The target is the YchJ-like middle NTF2-like domain-containing protein from Flavobacteriaceae, and the binder is a nanobody, a single antibody domain. Every structure and every verdict below was computed by a structure prediction model; none has been tested at the bench. Residues are numbered sequentially along each chain as shown.

Target sequence: MECPCGSEHKLADCCMPFLQGSQYPTTAEALMRSRYTAYVVANAKYLIDTTHPRTRHLYSKKSILQWASENQWLRLEIESASALQIVFRAYFKDAKGQDHQHYENSTFEFLGEKLYYVSGTFEE

Starting nanobody: QVQLQESGGGLVQAGSSLRLACAATGSYFRILEMGWYRQAPGKQRGMVAIIAEDGSTNYADSVKGRFTISRDNAKNTVYLQMNSLKPEDTATYYCHAKVVRQRLFSAKPRDYWGQGTQVTVSS

Structure prediction before any mutation:
Amino acid sequence: MECPCGSEHKLADCCMPFLQGSQYPTTAEALMRSRYTAYVVANAKYLIDTTHPRTRHLYSKKSILQWASENQWLRLEIESASALQIVFRAYFKDAKGQDHQHYENSTFEFLGEKLYYVSGTFEE
Amino acid sequence: QVQLQESGGGLVQAGSSLRLACAATGSYFRILEMGWYRQAPGKQRGMVAIIAEDGSTNYADSVKGRFTISRDNAKNTVYLQMNSLKPEDTATYYCHAKVVRQRLFSAKPRDYWGQGTQVTVSS
């Protein structure tokens, strides 16, 4: 089964070890891809746990699950990647069958040895 | 979008009671705080009562003991029970909500206001 993140690797060899907790992403791109895959498989715990503690309070499992379950996730495109910033587009289809894009410039930070998602800017 | 719909205002005699309601509707939001503010003609809008996500409440001194705020989480609705109304309570009452709007990974705090409901207390 190919990984939903679009890496062209199998899920078992790409994002699944991160989602299962046997490995932890060491680059912003790997963390970003694993978080997208977590949305595709509706893994809200992973999304909360990989959000930096200083911004984590803004998120809820209920809202994450609603986003994940009400939309059909089509693909992920990484437009640029640096040590601590990722610019990406996520493509999805809503419950009415209409196509949408989510464009985001995401910021990441280390807390100790682990990398966390902090926040993103996006157009509404 | 998040929308706030107020109801329950009106004209009453001093000493009477009224109950205001405000329902929050929309998708992909989480309520951090809801409450009521009021504005009389020529005055600034001021806090009346607020209730936070954890259930804690805060009241303006002028309404303590007379007004009670409560919440129905299943309906995303807050209520303001206003007892022992005075002419000084005459104002437009506005519902306010602090929410977090979420879109995929991102979450943004947002403030929303209702259109207002008139409360008039006659002597």

The starting design sat on the target mainly through its long CDR3 loop, with CDR1 helping at one side. At the centre, the binder's Phe105 packed among target residues Met32, Arg35, Tyr36, Tyr39, Leu47, Phe88 and Tyr117, while its backbone hydrogen-bonded to Tyr59 and Tyr117. Beside it, Leu104 lay against target Tyr39, Trp73, Phe88 and His102. Binder Arg103 reached target Trp67, His102 and Phe122, and Ser106 hydrogen-bonded to target Glu104. In CDR1, Tyr28 packed on target Gln66 and Trp67 and hydrogen-bonded to Glu70, while Arg30 bonded to the backbone of target His57 and Tyr59.

The first mutant combined S27R in CDR1 with L104F and A107V in CDR3. It ranked better than the starting design and became the working design. Ser27 had only grazed target Gln66, whereas Arg27 formed a salt bridge with target Glu70. Phe104 kept the contacts of Leu104 and added target Tyr36 and Ala90; Val107 stayed on target Leu58 and Tyr59, as Ala107 had. A likely reason is the new pairing of opposite charges at Glu70, but the three substitutions were not separated.

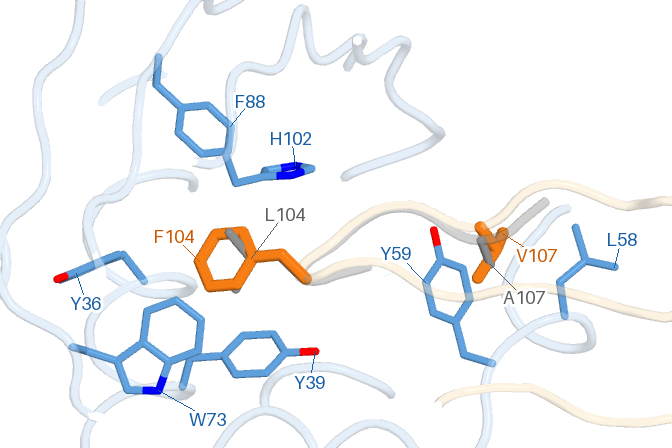
Close-up of L104F and A107V, with the old side chains in gray, the new ones in orange and target residues including Tyr39, Leu58, Trp73 and Phe88 in blue. Only one of the repeated predictions is pictured each time, with dashes for its possible hydrogen bonds; the text counts only contacts that most of the models share.

Next came F104Y with S106P, both in CDR3. The pair was predicted to be severely damaging, and the working design stayed as it was. Phe104 had been surrounded by target Tyr36, Tyr39, Trp73, Phe88, Ala90 and His102, and Ser106 had hydrogen-bonded to target Glu104 and Tyr117. The model could not place the mutant reliably, so its new contacts cannot be read. Perhaps the added hydroxyl of Tyr104 was unwelcome in so aromatic a pocket, though S106P may be equally to blame.

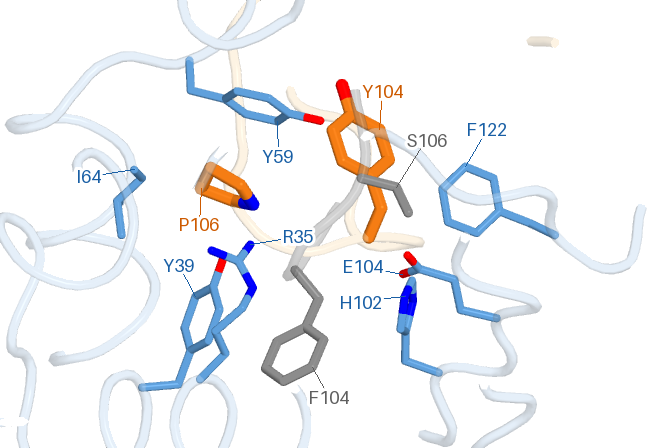
Close-up of F104Y and S106P, with target residues including Tyr39, His102, Glu104 and Phe122.

The following mutant carried S106A and K108R, again in CDR3. By the model it was more likely to bind, and it replaced the working design. Ala106 gave up the hydrogen bonds of Ser106 to target Glu104 and Tyr117, but packed on target Gly120 as well as Phe122. Arg108 kept what Lys108 had, namely packing on target Phe122 and a salt bridge with Glu124. The small nonpolar side chain of Ala106 may simply suit this surface better, although the contribution of K108R is unknown.

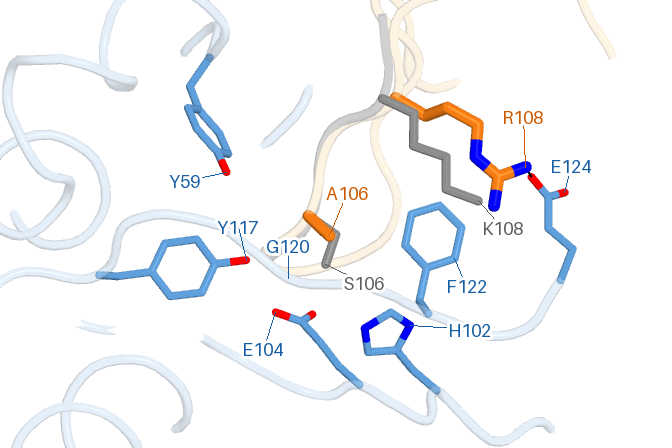
Close-up of S106A and K108R, with target residues including Glu104, Gly120, Phe122 and Glu124.

R103G and F105I were then made together. This mutant was expected to be a far weaker binder, so neither substitution was kept. In the working design, Arg103 packed on target Trp67, His102 and Phe122 and hydrogen-bonded to His102 and to the backbone of Gln101, while Phe105 filled the central pocket. No trustworthy placement emerged for the mutant. Gly103 has no side chain with which to replace the lost contacts, which probably hurt, but the share due to F105I cannot be told from this pair.

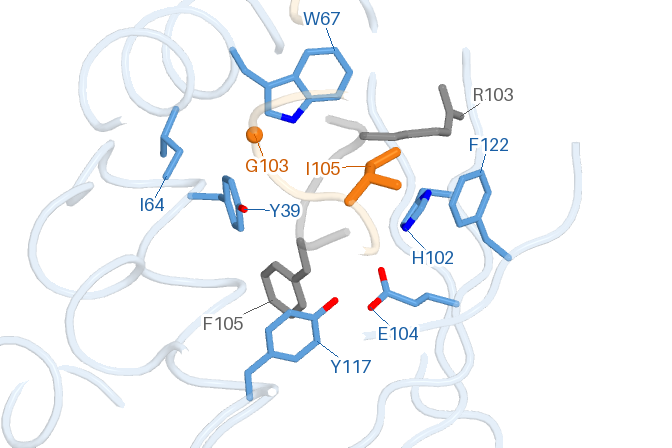
Close-up of F105I and R103G, with target residues including Tyr39, Trp67, His102 and Phe122.

R101S and A106Y formed the next mutant. It ranked worse, a plain loss rather than a collapse, and the working design was retained. Arg101 had made a salt bridge with target Glu124; Ser101 made no steady contact. Tyr106 held on to target Gly120 and Phe122 and added Thr121, yet Arg108 of the binder lost its packing on Phe122. The missing charge pair at Glu124 is a plausible cause, since the larger side chain at 106 did gain contact.

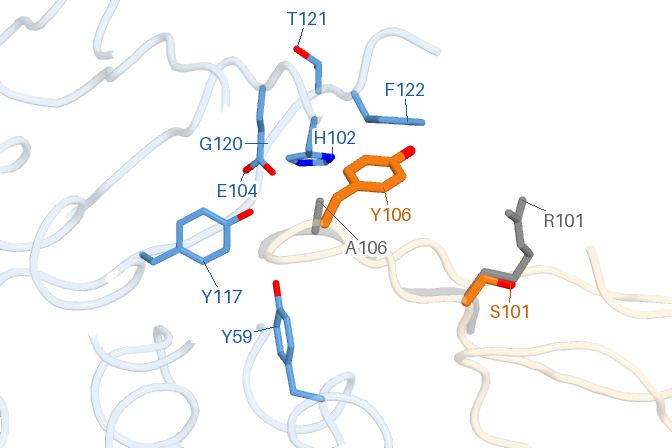
Close-up of A106Y and R101S, with target residues including Tyr117, Gly120, Thr121 and Phe122.

With R103N and F105I, the mutant was predicted to weaken binding, and it was set aside. Asn103 retained only target Trp67 of the contacts Arg103 had made. Ile105 shifted to target Tyr39, Trp67, Trp73, Phe88 and His102, losing Met32, Arg35, Tyr36 and Tyr117 along with its backbone hydrogen bonds to Tyr59 and Tyr117. Binder Gln102 also exchanged its bonds to target Tyr39 and Trp67 for one to the backbone of Leu58. Ile105, lacking an aromatic ring, was probably a poorer fit for the central pocket.

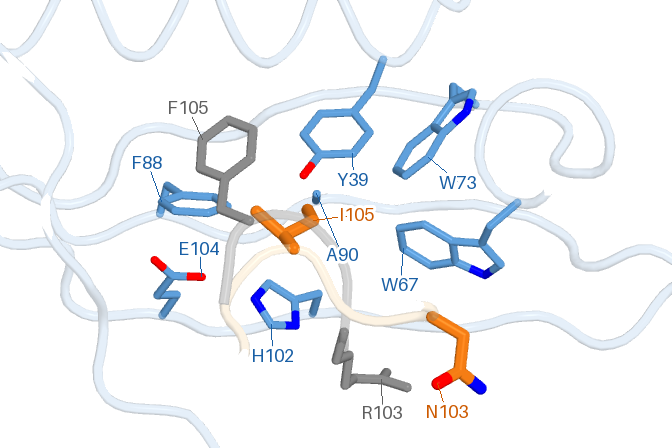
Close-up of F105I and R103N, with target residues including Tyr39, Trp67, Trp73 and Phe88.

Another mutant joined Y28T in CDR1 to R101Y in CDR3. The model judged it less likely to bind, and the working design was unchanged. Tyr28 had packed on target Gln66 and Trp67 and hydrogen-bonded to Glu70 and Asn71; Thr28 merely brushed Gln66. Tyr101 traded the salt bridge of Arg101 with target Glu124 for packing on Phe122 and Glu124. Arg27 lost its salt bridge with Glu70 too. The small Thr28 was probably too short to cover the same ground, though R101Y may have contributed.

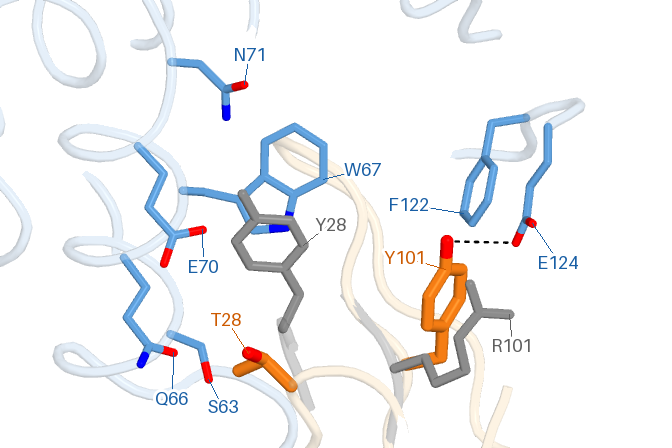
Close-up of Y28T and R101Y, with target residues including Gln66, Trp67, Glu70 and Glu124.

R27A, F104A and V107F were introduced together. Binding was predicted to be much weaker, and none of the three was carried forward. They replaced the salt bridge of Arg27 with target Glu70, the aromatic packing of Phe104, and the contact of Val107 with target Leu58 and Tyr59. The prediction gave no dependable pose, so what took their place is unknown. Ala104 would be too small to fill the space left by Phe104, a likely but unproven part of the loss.

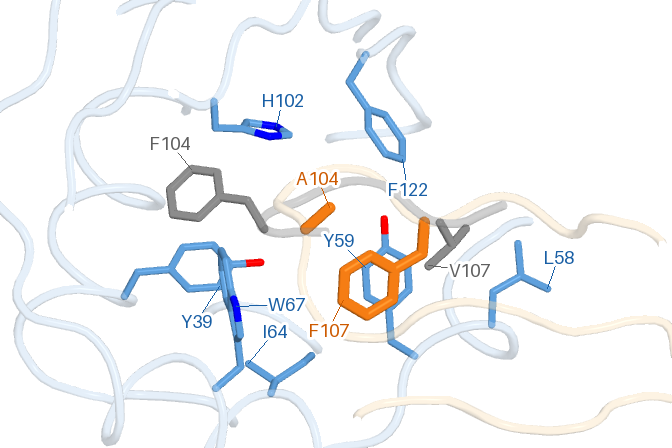
Close-up of F104A and V107F, with target residues including Tyr39, Leu58, Tyr59 and His102.

The next mutant had R30T in CDR1 and F105I in CDR3. It ranked far worse, leaving the working design in place. Arg30 had hydrogen-bonded to the backbone of target His57 and Tyr59 and packed on Ser60, while Phe105 held the central pocket. Their replacements could not be positioned with confidence. Loss of the aromatic ring at 105 may again have mattered; how much R30T added is not resolved here.

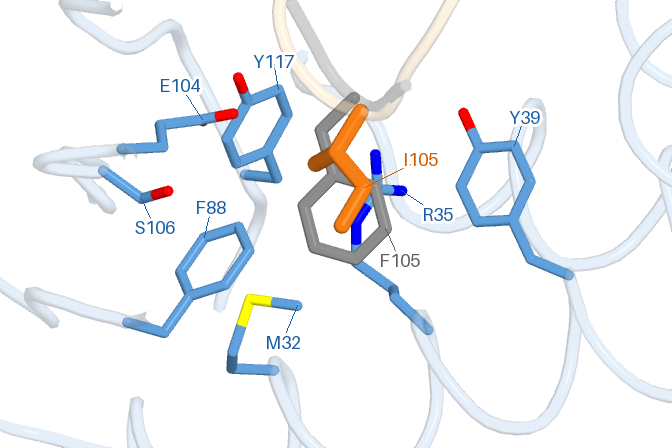
Close-up of F105I, with target residues including Met32, Arg35, Phe88 and Tyr117.

R30S was paired with R108K. This mutant was predicted to be tolerated, with no real change in rank, and the working design was kept. Ser30 lost the hydrogen bonds of Arg30 and only skimmed target Leu58, Ser60 and Ser63. Lys108 preserved both the packing on target Phe122 and the salt bridge with Glu124. Keeping a positive charge at 108 may explain why that half was harmless, although opposing effects of the two substitutions could also have cancelled.

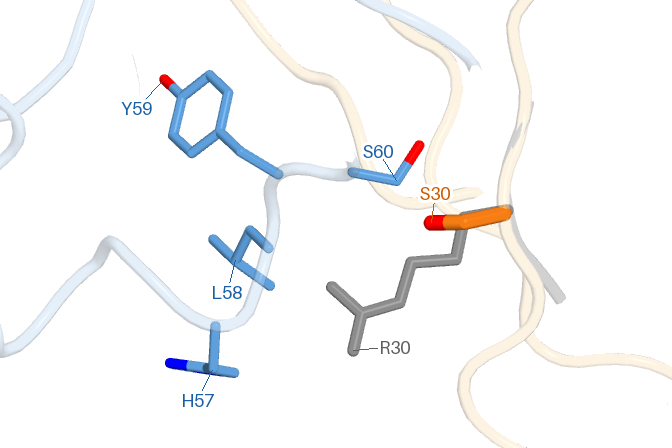
Close-up of R30S, with target residues His57, Leu58, Tyr59 and Ser60.

Then came V99I and R103Y, both in CDR3. The mutant was predicted to strengthen binding by a large margin and became the new working design. Neither Val99 nor Ile99 steadily touched the target. Tyr103 gave up target Trp67 and His102, but packed on Phe122 and Glu124 and hydrogen-bonded to Glu124. Nearby, binder Gln102 gained hydrogen bonds to target Ser63 and the backbone of Ile64. A side chain both aromatic and polar seems well suited to a spot between Phe122 and Glu124, though V99I could have helped indirectly.

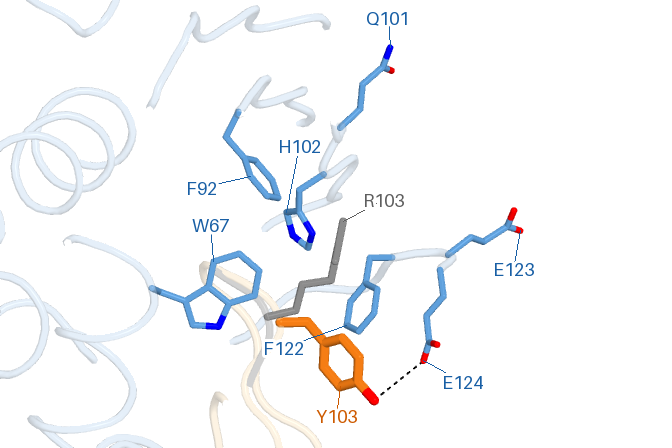
Close-up of R103Y, with target residues including Trp67, His102, Phe122 and Glu124.

V100A, Y103W and F105L followed as a set. They were predicted to be strongly damaging and were not kept. Ala100 still met target Leu58, as Val100 had. Trp103 packed on target Trp67, His102 and Phe122 and hydrogen-bonded to His102, but lost Glu124. Leu105 kept its backbone bonds to Tyr59 and Tyr117, yet no longer packed on Arg35, Tyr36 or Tyr117. The nonaromatic Leu105 probably filled the pocket less well, but the losses at 103 came at the same time.

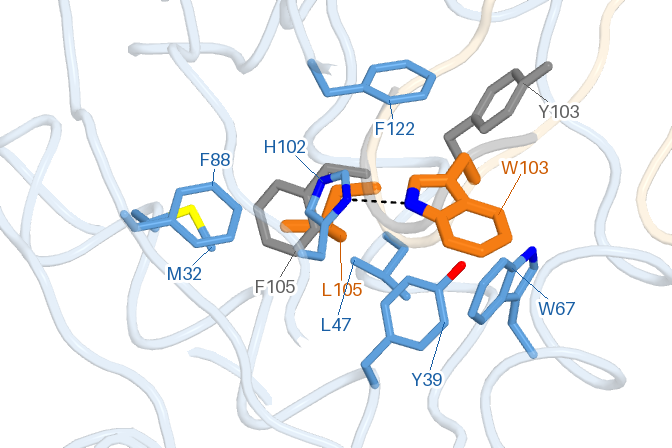
Close-up of F105L and Y103W, with target residues including Met32, Trp67, Phe88 and Phe122.

V107Y and P109N made up another CDR3 mutant. It was expected to be a much weaker binder, so the working design stood. Tyr107 touched the same target residues as Val107, Leu58 and Tyr59, while Asn109 lost the faint contact of Pro109 with Leu58. Elsewhere, Arg30 lost its packing on target Ser60 and Gln102 its contacts with Ile64, even as Arg108 gained a salt bridge with Glu124. These modest shifts do not account for so large a drop.

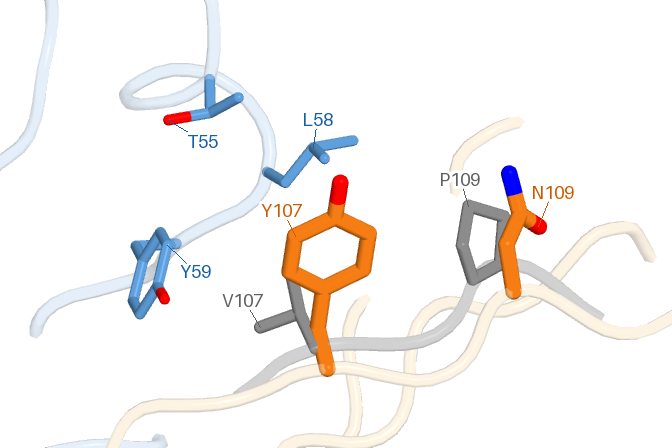
Close-up of V107Y and P109N, with target residues Thr55, Leu58 and Tyr59.

Y28N, Y103F and A106H were tested in one mutant. It ranked far worse, and all three were dropped. Tyr28 had packed on target Gln66 and Trp67, bonded through its backbone to Gln66 and through its side chain to Asn71; Tyr103 had engaged Phe122 and Glu124, and Ala106 had packed on Phe122. The mutant's own contacts were too uncertain to interpret. Phe103 lacks the hydroxyl needed for a hydrogen bond to Glu124, which may have counted against it, but the other two changes are confounded with it.

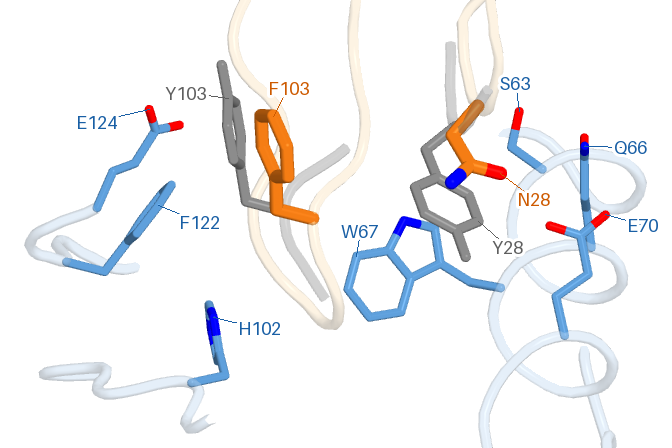
Close-up of Y28N and Y103F, with target residues including Gln66, Trp67, Phe122 and Glu124.

In the mutant with R27H, Y103V and F104D, the outcome was again a heavy predicted loss of binding, and the working design did not change. The substitutions removed the Arg27 partner of target Glu70, the Tyr103 contacts with Phe122 and Glu124, and the Phe104 ring packed among target aromatics. No pose was reliable enough to show what replaced them. A negatively charged Asp104 would be expected to sit badly in that aromatic pocket, though blame cannot be divided among the three.

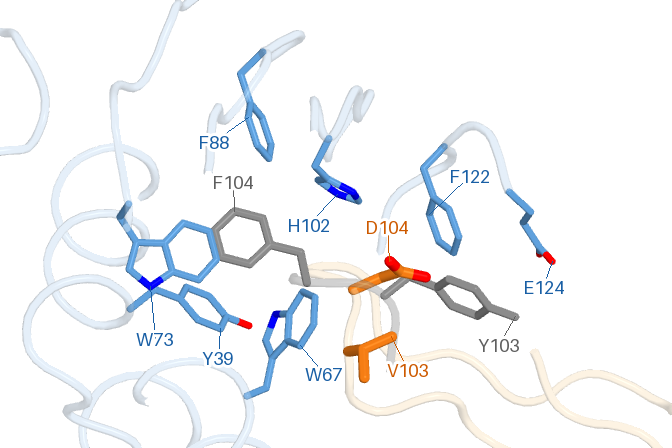
Close-up of F104D and Y103V, with target residues including Tyr39, Trp73, Phe88 and Glu124.

Y103K, F105W and R108G came next. By the model, this mutant was much less likely to bind, and it was rejected. Arg108 had by now been hydrogen-bonding to the backbone of target Gly120 while packing on Phe122; Tyr103 and Phe105 held their usual places. The prediction did not settle on a credible arrangement. Gly108 offers no side chain to make the Arg108 contacts, one probable cost, while the effects of Lys103 and the bulkier Trp105 remain unseparated.

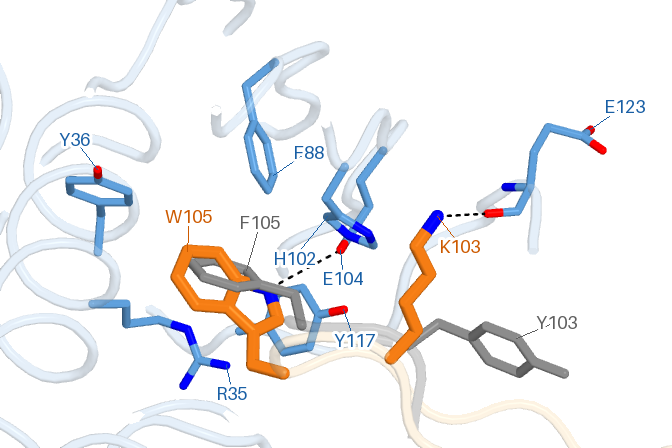
Close-up of F105W and Y103K, with target residues including Arg35, Tyr36, Phe88 and Tyr117.

Y28Q and F105I were also combined. The mutant was predicted to be highly damaging, and the working design was left intact. Tyr28 had covered target Gln66 and Trp67, and Phe105 had packed on Met32, Arg35, Tyr36, Tyr39, Phe88 and Tyr117. Again the model offered no pose firm enough to compare. Both substitutions removed an aromatic ring from a side chain that packed on the target, which fits the loss without showing which one mattered more.

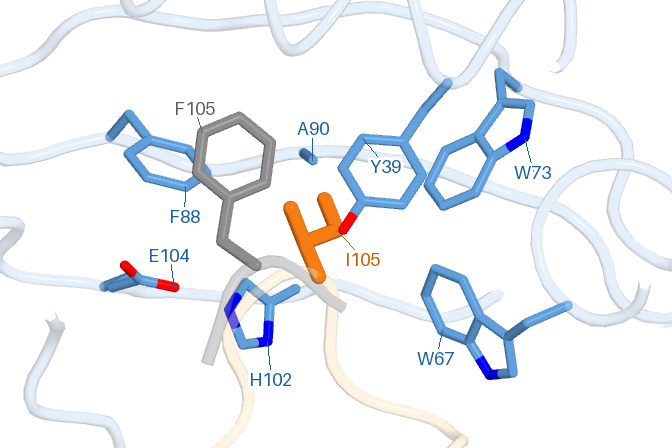
Close-up of F105I, with target residues including Tyr39, Trp73, Phe88 and His102.

With the run complete, the overall best was the mutant that introduced V99I and R103Y. It also carried S27R, L104F, S106A, A107V and K108R from earlier rounds, and was predicted to be a far stronger binder than the starting design, with an interface the model placed confidently.

Final design: QVQLQESGGGLVQAGSSLRLACAATGRYFRILEMGWYRQAPGKQRGMVAIIAEDGSTNYADSVKGRFTISRDNAKNTVYLQMNSLKPEDTATYYCHAKIVRQYFFAVRPRDYWGQGTQVTVSS

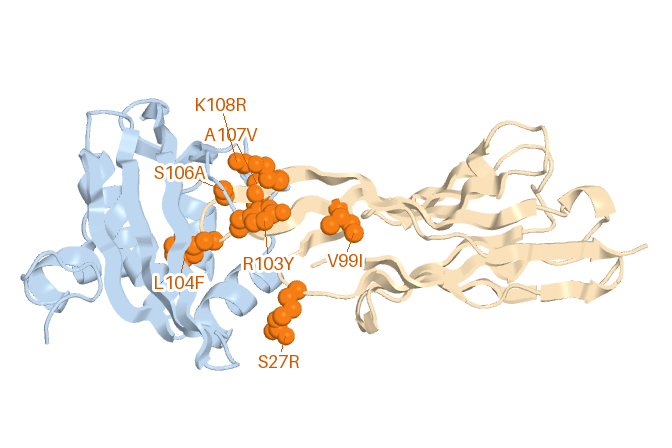
The whole final complex, with the target in pale blue, the binder in pale orange and the side chains that differ from the start as orange spheres.

For this target, the predictions favored a CDR3 built around two neighbouring aromatic residues. Position 105 called for Phe: every mutant with Ile, Leu or Trp there ranked worse, although each carried other changes. Position 104 also favored Phe, set among target Tyr36, Tyr39, Trp73, Phe88 and His102; mutants with Tyr, Ala or Asp fared badly, so polar, undersized and charged side chains look risky. At 103, Tyr was the best seen, touching Phe122 and Glu124, and no mutant that replaced it held its rank.

Around that core, the predictions favored small side chains at 106 and 107, Ala and Val, over the larger ones tried, with Pro106 also doubtful. A positive charge suited 108, where Arg and Lys appeared interchangeable and Gly came with a large loss. Arg27, facing target Glu70, and Tyr28, lying on Gln66 and Trp67, seem worth keeping, as does Arg101, but all were changed only alongside other residues. Arg30 looked more negotiable: Ser was tolerated beside R108K, while Thr appeared only with the suspect F105I. The safest reading is to preserve the aromatic centre, match the target's acidic Glu70 and Glu124 with basic or hydrogen-bonding side chains, and avoid bulk at 106 and 107.